A histidine flanked by leucine, isoleucine and valine marks the strand at the centre of this site on the head-to-tail stopper of Reyvirus. The binder is a nanobody, numbered sequentially along its chain. Structures and binding effects here are all computed; nothing has been measured.

The target sequence, possibly a single domain, is: MADGFAFPYMVQTYSTVLDSWYDGSTWQDIRDASVALRDTARRTAANTEKRIVYRVPGSTEYGRDSRESLHIVWQGKRVPDWLGQSVASN

The starting nanobody is: QVQLQESGGGLVQPGGSLRLSCAASGDISSILIMGWYRQSPGKQRELVATINFQGITTHVYSVKGRFTISRENAKNAWYLQMNSLKPEDTGVYYCHALLRSGQISWGQGTQVTVSS

A model of the two together, with the target as the first chain:
């Protein structure tokens, strides 16, 4: 059985002042992470880079690559309306 | 469900190059992130590189400058160009896809051997 983060999706925002990403809230699924990302977008400047990453521990050695090996789910300045939406009945 | 099939592995001398390919079939629209892991003898499987649907890439420090992940949207495929290969790059390379469901789909693996 692979050990994973209970809340692998993480919202992050980029600080141009510190030239680094800030870690924000963590979530179990992309839907909740996307809601949190939109809330973050309302509270930050329009041109602030923000993203959802997926942390994948357990499939790499130790913690080194898990911290450095973020899977970038989405990154950008304007969060698209479709991000995190479940498939509607078609 | 997504099925993945790797190709391009082989035996190469140090300093040489190989290009791995991964072809995806099935529910392609469910894929959030595509990428490669590798497993060296006696070690756990480790991440090598990822690419998302926006084309944003990550590479682990040990391969930066030598390996490049890319994708070809028309073929539902992604690739790992491996240059300046070293013996420590030897291992089984697996393509993977992170799906919207949170599941990870894996290929069967392709052997890369770097030996003088």
């Amino acid at each position: 059985m692979a050990d994973g983060f209970a809340f692998p999706y993480m919202v992050q925002t980029y600080s141009t002042v510190l030239d680094s990403w800030y870690d924000g809230s963590t979530w179990q699924d992309i839907r909740d992470a996307s809601v949190a990302l939109r809330d973050t977008a309302r509270r930050t400047a329009a041109n602030t880079e923000k993203r959802i990453v997926y942390r994948v521990p357990g499939s790499t050695e130790y913690g080194r690559d898990s911290r450095e090996s973020l899977h970038i789910v989405w990154q950008g300045k304007r969060v698209p309306d479709w991000l995190g939406q479940s498939v509607a009945s078609n | 469900q997504v099925q993945l099939q790797e190709s391009g592995g082989g035996l190469v001398q140090p300093g040489g190059s190989l290009r791995l390919s991964c072809a995806a079939s099935g529910d392609i629209s469910s894929i959030l992130i595509m990428g490669w892991y590798r497993q060296s003898p006696g070690k756990q499987r480790e991440l090598v590189a990822t690419i998302n649907f926006q084309g944003i890439t990550t590479h682990v420090y040990s391969v930066k400058g030598r390996f490049t992940i890319s994708r070809e949207n028309a073929k539902n495929a992604w690739y790992l160009q491996m240059n300046s290969l070293k013996p420590e790059d030897t291992g089984v390379y697996y393509c993977h896809a992170l799906l919207r469901s949170g599941q990870i789909s894996w290929g069967q693996g392709t052997q890369v051997t770097v030996s003088s």

Initially, the nanobody's CDR1 and CDR2 loops lie against the target strand from H71 to Q75, while CDR3 reaches target H71 and Y54. Every mutation is in the binder, and each mutant is compared with the parent sequence, the best design so far.

## Positions 32 and 104

What do L32->V and I104->Y do? L32 in CDR1 rests against target I30 and V73, while I104 in CDR3 has no steady partner. The mutant ranks far lower, with no reliable binding pose. Valine may be too short for this hydrophobic patch, though the tyrosine could also be responsible.

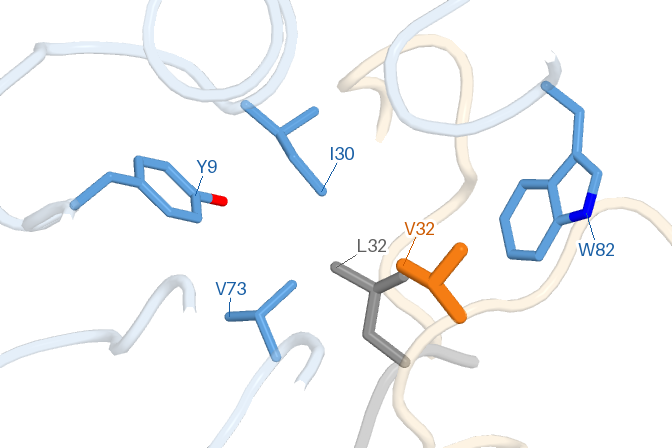
L32->V near target I30, V73 and W82, with the old side chain gray, the new one orange and target residues blue. Only one of the repeated predictions is pictured each time, with dashes for its possible hydrogen bonds; the discussion ignores those that don't recur across predictions.

## Positions 30, 99 and 102

How do S30->R, L99->R and G102->S fare? S30 has no steady contact, L99 grazes target Y9, and G102 grazes target Y9 and Y54. The mutant is predicted to bind better and becomes the parent sequence. R30 reaches target N90, S102 hydrogen-bonds to target Y9, and binder R100 engages target W82. R99 still only brushes Y9, so the gain may come from those added contacts.

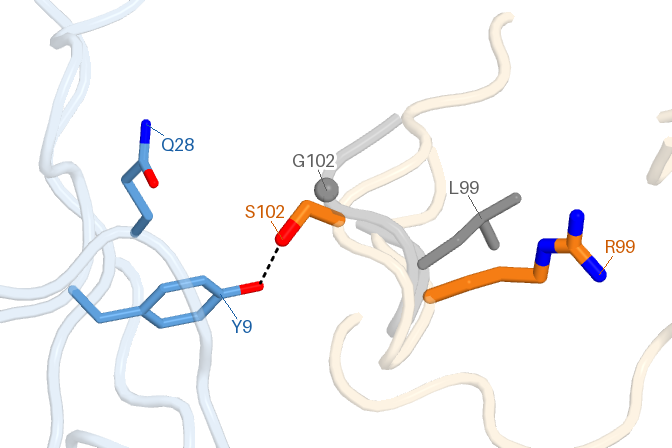
G102->S and L99->R near target Y9 and Q28.

## Positions 33 and 101

What follows from I33->L with S101->Y? I33 lies against target H71, I72 and V73, whereas S101 has no steady partner. The modelled interaction gets weaker. Y101 reaches the target's Q85 to V87 stretch, but L33 only skims the strand. Hydrogen bonds from binder Y37 to target H71 and binder S102 to target Y9 disappear, perhaps outweighing the new contacts.

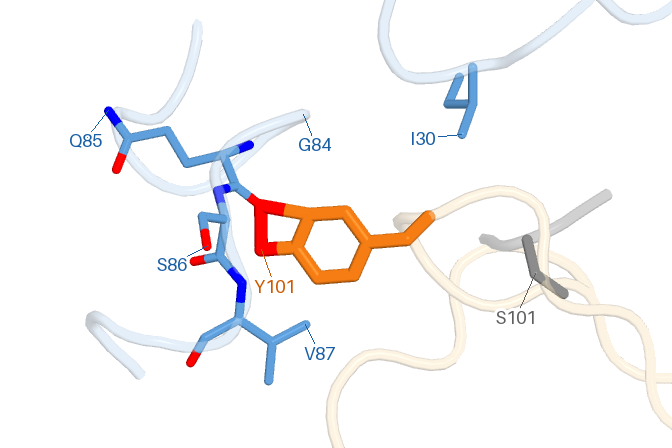
S101->Y near target Q85, S86 and V87.

## Positions 33, 101 and 104

What if I104->E joins I33->L and S101->Y? In this parent, I104 leans on target Y54, I33 touches the central strand, and S101 is free. This mutant ranks higher, and all three mutations are kept. The pose shifts, putting L33 against target V73, Y101 against target A88 and framework L47 against target Y54. Only E104 separates this mutant from the previous one, so it makes the difference. It has no steady contact itself, and may act by letting the nanobody settle differently.

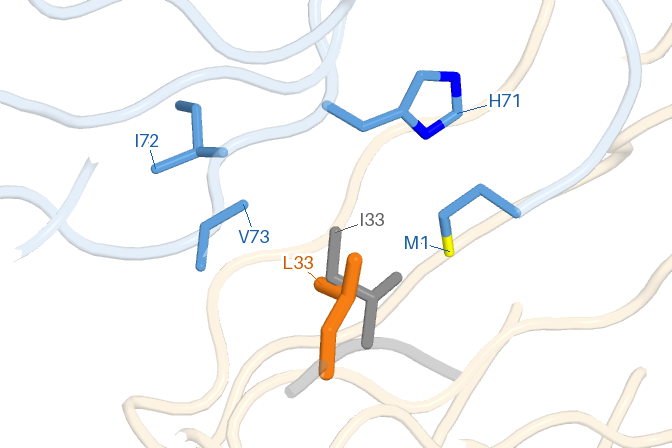
I33->L near target H71, I72 and V73.

## Positions 56 and 58

How does CDR2 respond to I56->Y and T58->N? I56 touches target I72, and T58 touches target H71. The pair is predicted to boost binding and is carried forward. Y56 spans target I72 and Q75, while N58 hydrogen-bonds to the backbone of target L70 and I72. An amide can both donate and accept hydrogen bonds, which suits exposed strand backbone, although the ring's wider reach may contribute too.

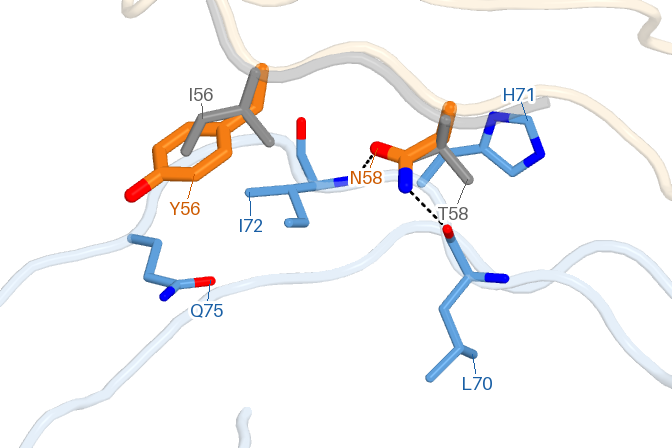
T58->N and I56->Y beside target L70, H71, I72 and Q75.

## Positions 32, 33 and 103

What comes of L32->D, L33->R and Q103->E? L32 now sits against target V73 and W82, L33 grazes target I72 and V73, and Q103 has no steady contact. Predicted binding is far worse, and no dependable pose emerges. Charged groups are costly to strip of water, so placing two against this hydrophobic surface is a likely cause.

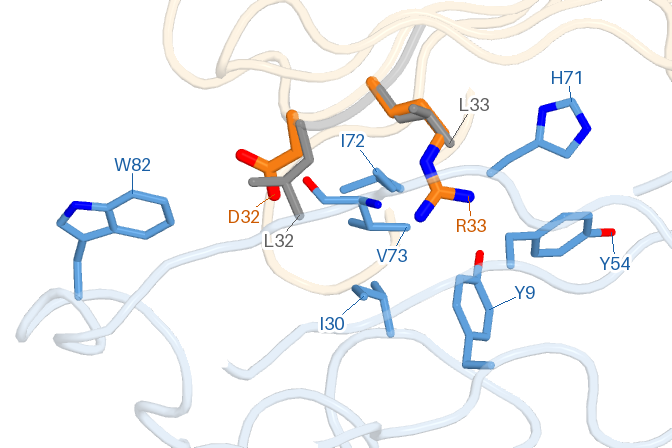
L33->R and L32->D, overlaid on the parent's pose near target I72, V73 and W82.

## Positions 59, 101 and 102

What about H59->F, Y101->N and S102->N? H59 skims target S69 and H71, Y101 rests on target V87 and S89, and S102 brushes target D29, I30 and R31. The modelled interaction gets stronger, giving a new parent sequence. N102 hydrogen-bonds to target D29 and the backbone of I30, while F59 and N101 make only glancing contacts. Binder R38 also no longer sits near the like-charged target R64. Either effect could help, and no mutation is tested alone.

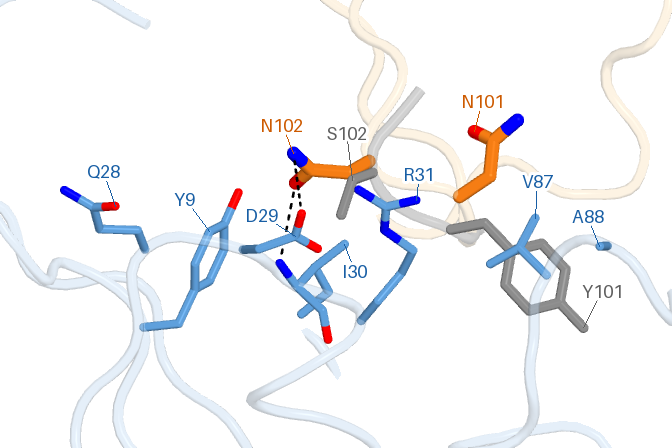
Y101->N and S102->N near target D29, I30 and R31.

## Positions 52, 56 and 59

Do N52->H, Y56->F and F59->Y change the picture? N52 hydrogen-bonds to the backbone of target I72 and V73, Y56 covers target I72 and Q75, and F59 skims target S69 and H71. The mutant ranks far lower and lacks a convincing pose. Histidine's ring may not reproduce asparagine's backbone bonds, though the other two mutations could share the blame.

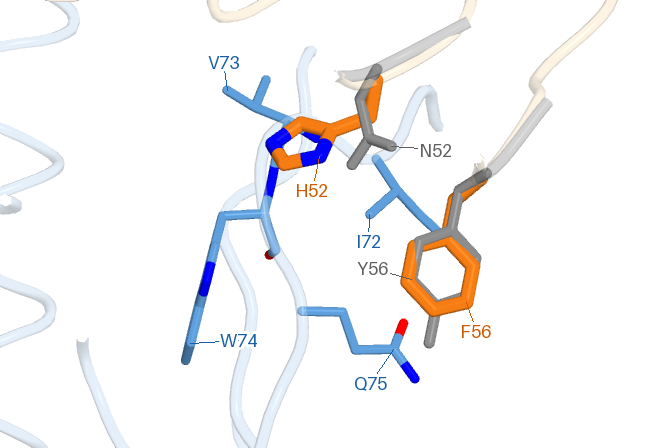
N52->H and Y56->F, overlaid on the parent's pose beside target I72 to Q75.

## Positions 59, 98 and 104

Where do F59->W, L98->F and E104->T lead? F59 has only light contacts, L98 lies against target Y9 and I30, and E104 touches target M1. Together they are predicted to be harmful. W59 adds nothing, F98 keeps I30 but loses Y9, and T104 lets go of M1. Binder N102 also loses target D29, suggesting that CDR3 sits less well.

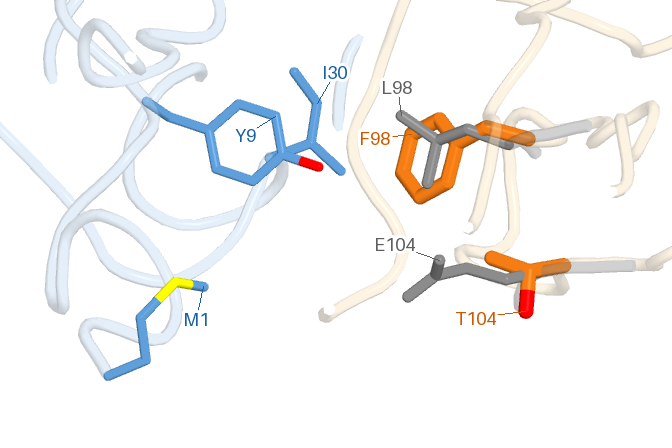
L98->F and E104->T near target M1, Y9 and I30.

## Positions 30, 33 and 59

How do R30->H, L33->P and F59->W compare? R30 hydrogen-bonds to the backbone of target N90, while L33 and F59 lightly touch the central strand. Predicted binding drops sharply, leaving no trustworthy pose. Proline may distort CDR1, and histidine may fall short of N90.

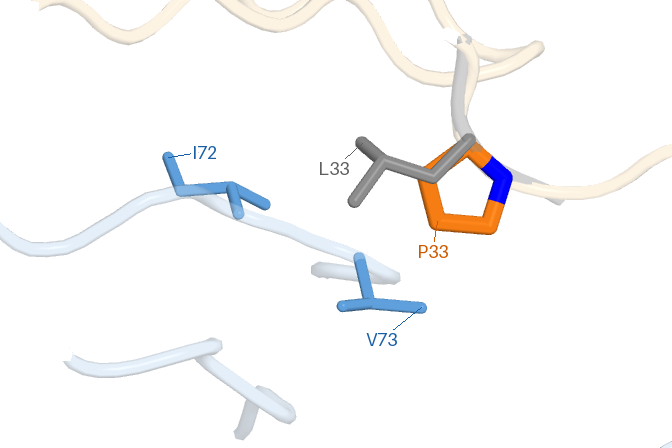
L33->P, overlaid on the parent's pose near target I72 and V73.

## Positions 52, 53 and 101

What happens with N52->T, F53->Y and N101->M? N52 bonds to the target strand's backbone, F53 lies against target W74 and W82, and N101 grazes target R31. This mutant ranks far lower, without a reliable pose. Threonine is shorter than asparagine and may miss the backbone, but the other mutations cannot be excluded.

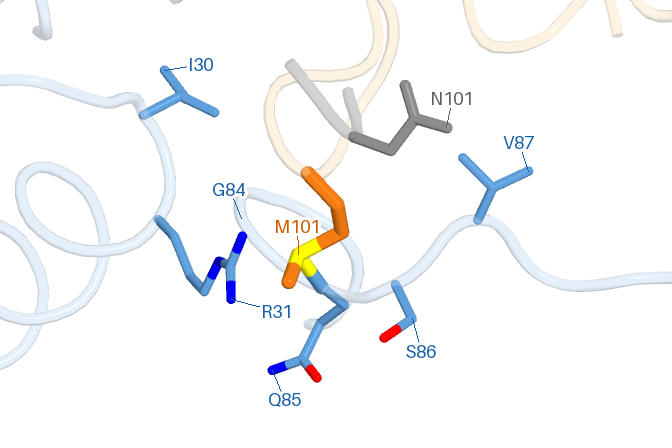
N101->M near target R31 and G84 to V87.

## Positions 52 and 101

And N52->I with N101->V? The first asparagine bonds to target I72 and V73, and the second only brushes target R31. The modelled interaction gets far weaker, and no clear pose is found. Isoleucine's side chain cannot hydrogen-bond. All three replacements of N52 fare badly, which points to a need for its amide, although each comes with other mutations.

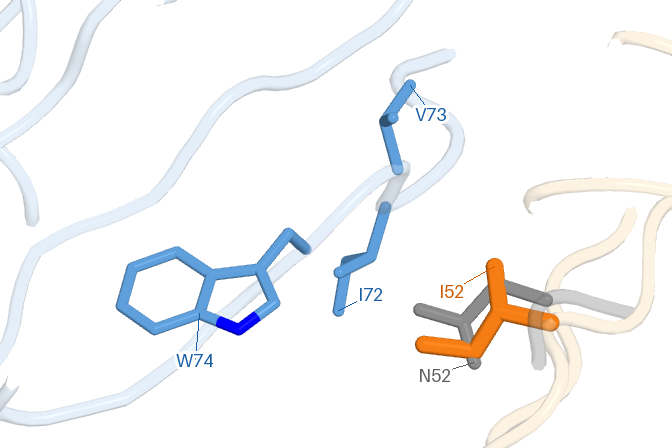
N52->I beside target I72, V73 and W74.

## Positions 58 and 101

What is the effect of N58->H and N101->I? N58 bonds to the backbone of target L70 and I72, and N101 skims target R31. The mutant is predicted to bind far worse. H58 keeps both backbone bonds, while I101 lies against target Q85 to V87, and binder N102 loses its bonds to target D29 and I30. A hydrophobic residue at 101 may draw CDR3 away from those partners, and could have contributed in the previous two mutants too.

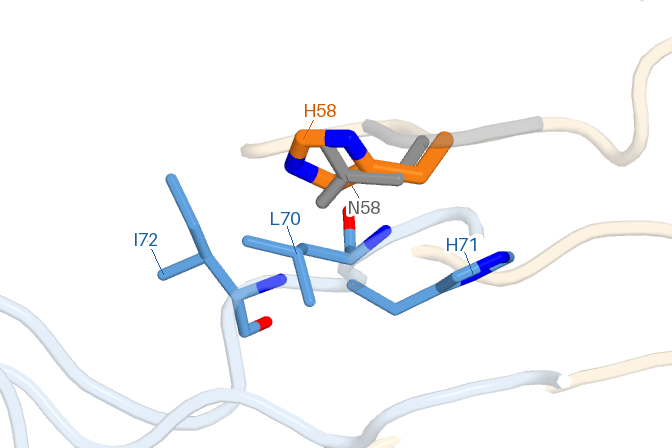
N58->H beside target L70, H71 and I72.

## Positions 30 and 100

What do R30->K and R100->N bring? R30 holds target N90, and R100 rests on target W82. The pair is predicted to be harmless but no improvement, so the parent sequence stays. K30 loses the hydrogen bond to N90, while N100 gains bonds to the backbone of target W82 and G84. The two effects may cancel.

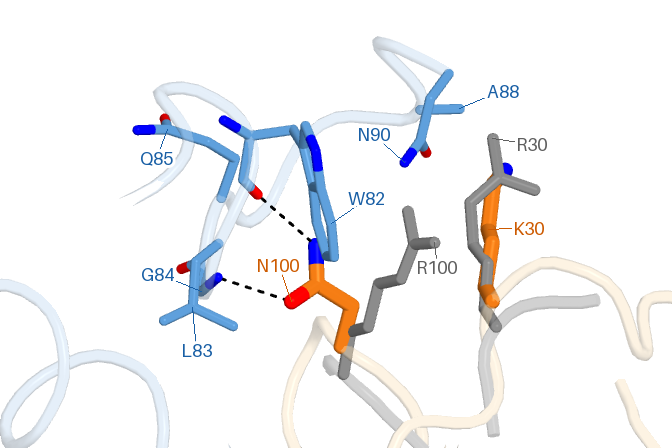
R100->N and R30->K near target W82, G84 and N90.

## Positions 53, 59 and 98

How do F53->V, F59->L and L98->H turn out? F53 contacts target W74 and W82, F59 skims target S69 and H71, and L98 touches target Y9 and I30. The combination is predicted to diminish binding. H98 gains a hydrogen bond to Y9, but V53 loses W74 and only grazes W82. Lost aromatic packing is a plausible cause, as is binder N102's lost bond to target D29.

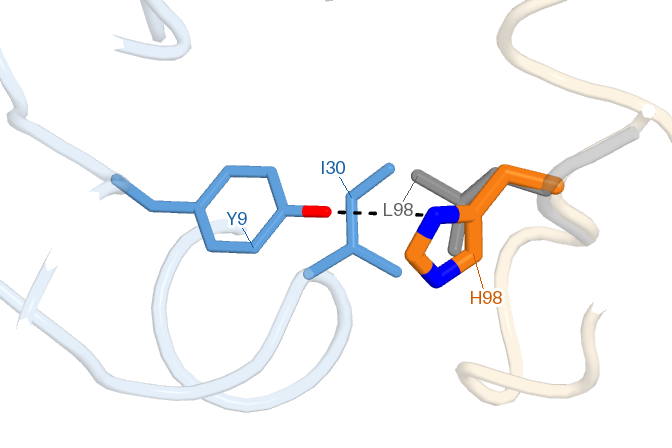
L98->H near target Y9 and I30.

## Positions 32, 53 and 102

What results from L32->Q, F53->V and N102->G? L32 lies against target V73 and W82, F53 against both target tryptophans, and N102 bonds to target D29 and I30. The mutant ranks lower. Q32 finds the backbone of V73 and still touches W82, but V53 has no steady contact and G102 merely brushes I30. The two smaller residues probably give up more than glutamine adds.

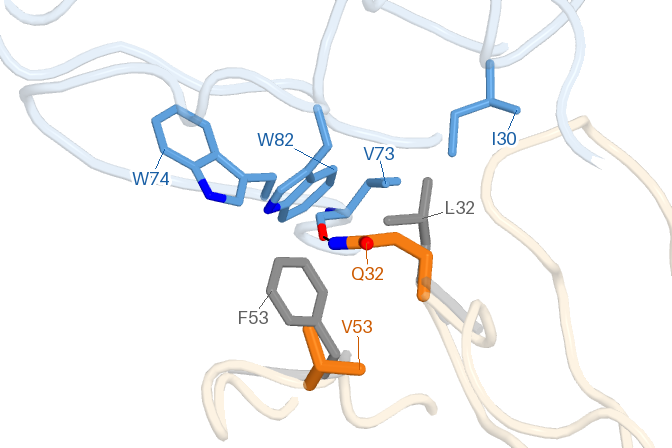
L32->Q and F53->V near target V73, W74 and W82.

## Positions 102 and 104

What do N102->W and E104->D change? N102 bonds to target D29 and I30, and E104 touches target M1. The modelled interaction gets weaker. W102 spreads over target I30, R31, L83 and A88 without those hydrogen bonds, and the shorter D104 loses M1. Binder L98 also loses target Y9 and I30, so the bulky ring may be displacing the loop.

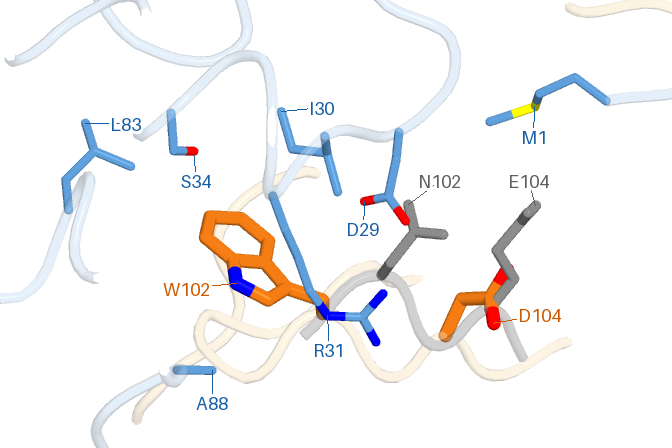
N102->W and E104->D near target M1, D29, I30 and R31.

## What the target wants

The best design is the mutant that introduces H59->F, Y101->N and S102->N. It ranks far higher than the start and has a confidently predicted interface.

Its sequence is: QVQLQESGGGLVQPGGSLRLSCAASGDISRILLMGWYRQSPGKQRELVATINFQGYTNFVYSVKGRFTISRENAKNAWYLQMNSLKPEDTGVYYCHALRRNNQESWGQGTQVTVSS

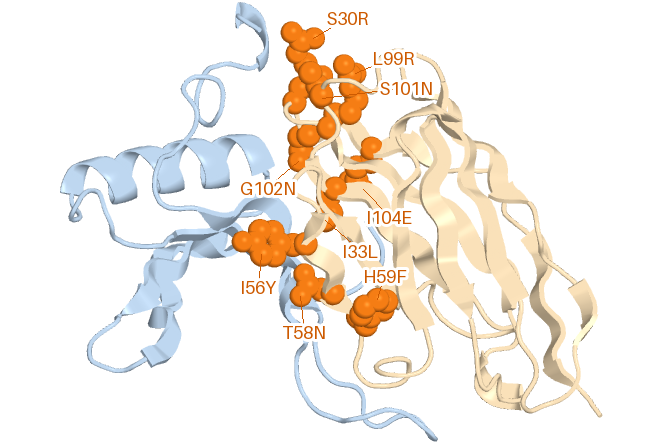
The final complex, with the target pale blue, the binder pale orange and side chains that differ from the start as orange spheres.

The predictions favor a binder that meets the target's L70 to Q75 strand with both hydrogen bonds and packing. Binder N52 and N58 supply amides to its backbone, Y56 covers target I72 and Q75, and L47 and T50 meet target H71. The neighboring hydrophobic surface suits an aromatic at binder position 53, against target W74 and W82, and leucine at 32, against target V73 and W82.

In CDR3, the predictions favor leucine at 98 for target Y9 and I30, asparagine at 102 for target D29 and the I30 backbone, and glutamate at 104. Positions 30 and 100 tolerate a paired exchange for other polar residues.

They disfavor replacing N52, shrinking F53, putting charges at 32 and 33 or proline at 33, and placing hydrophobic residues at 101 alongside N102. These cautions are inferences, since every mutant carries several mutations.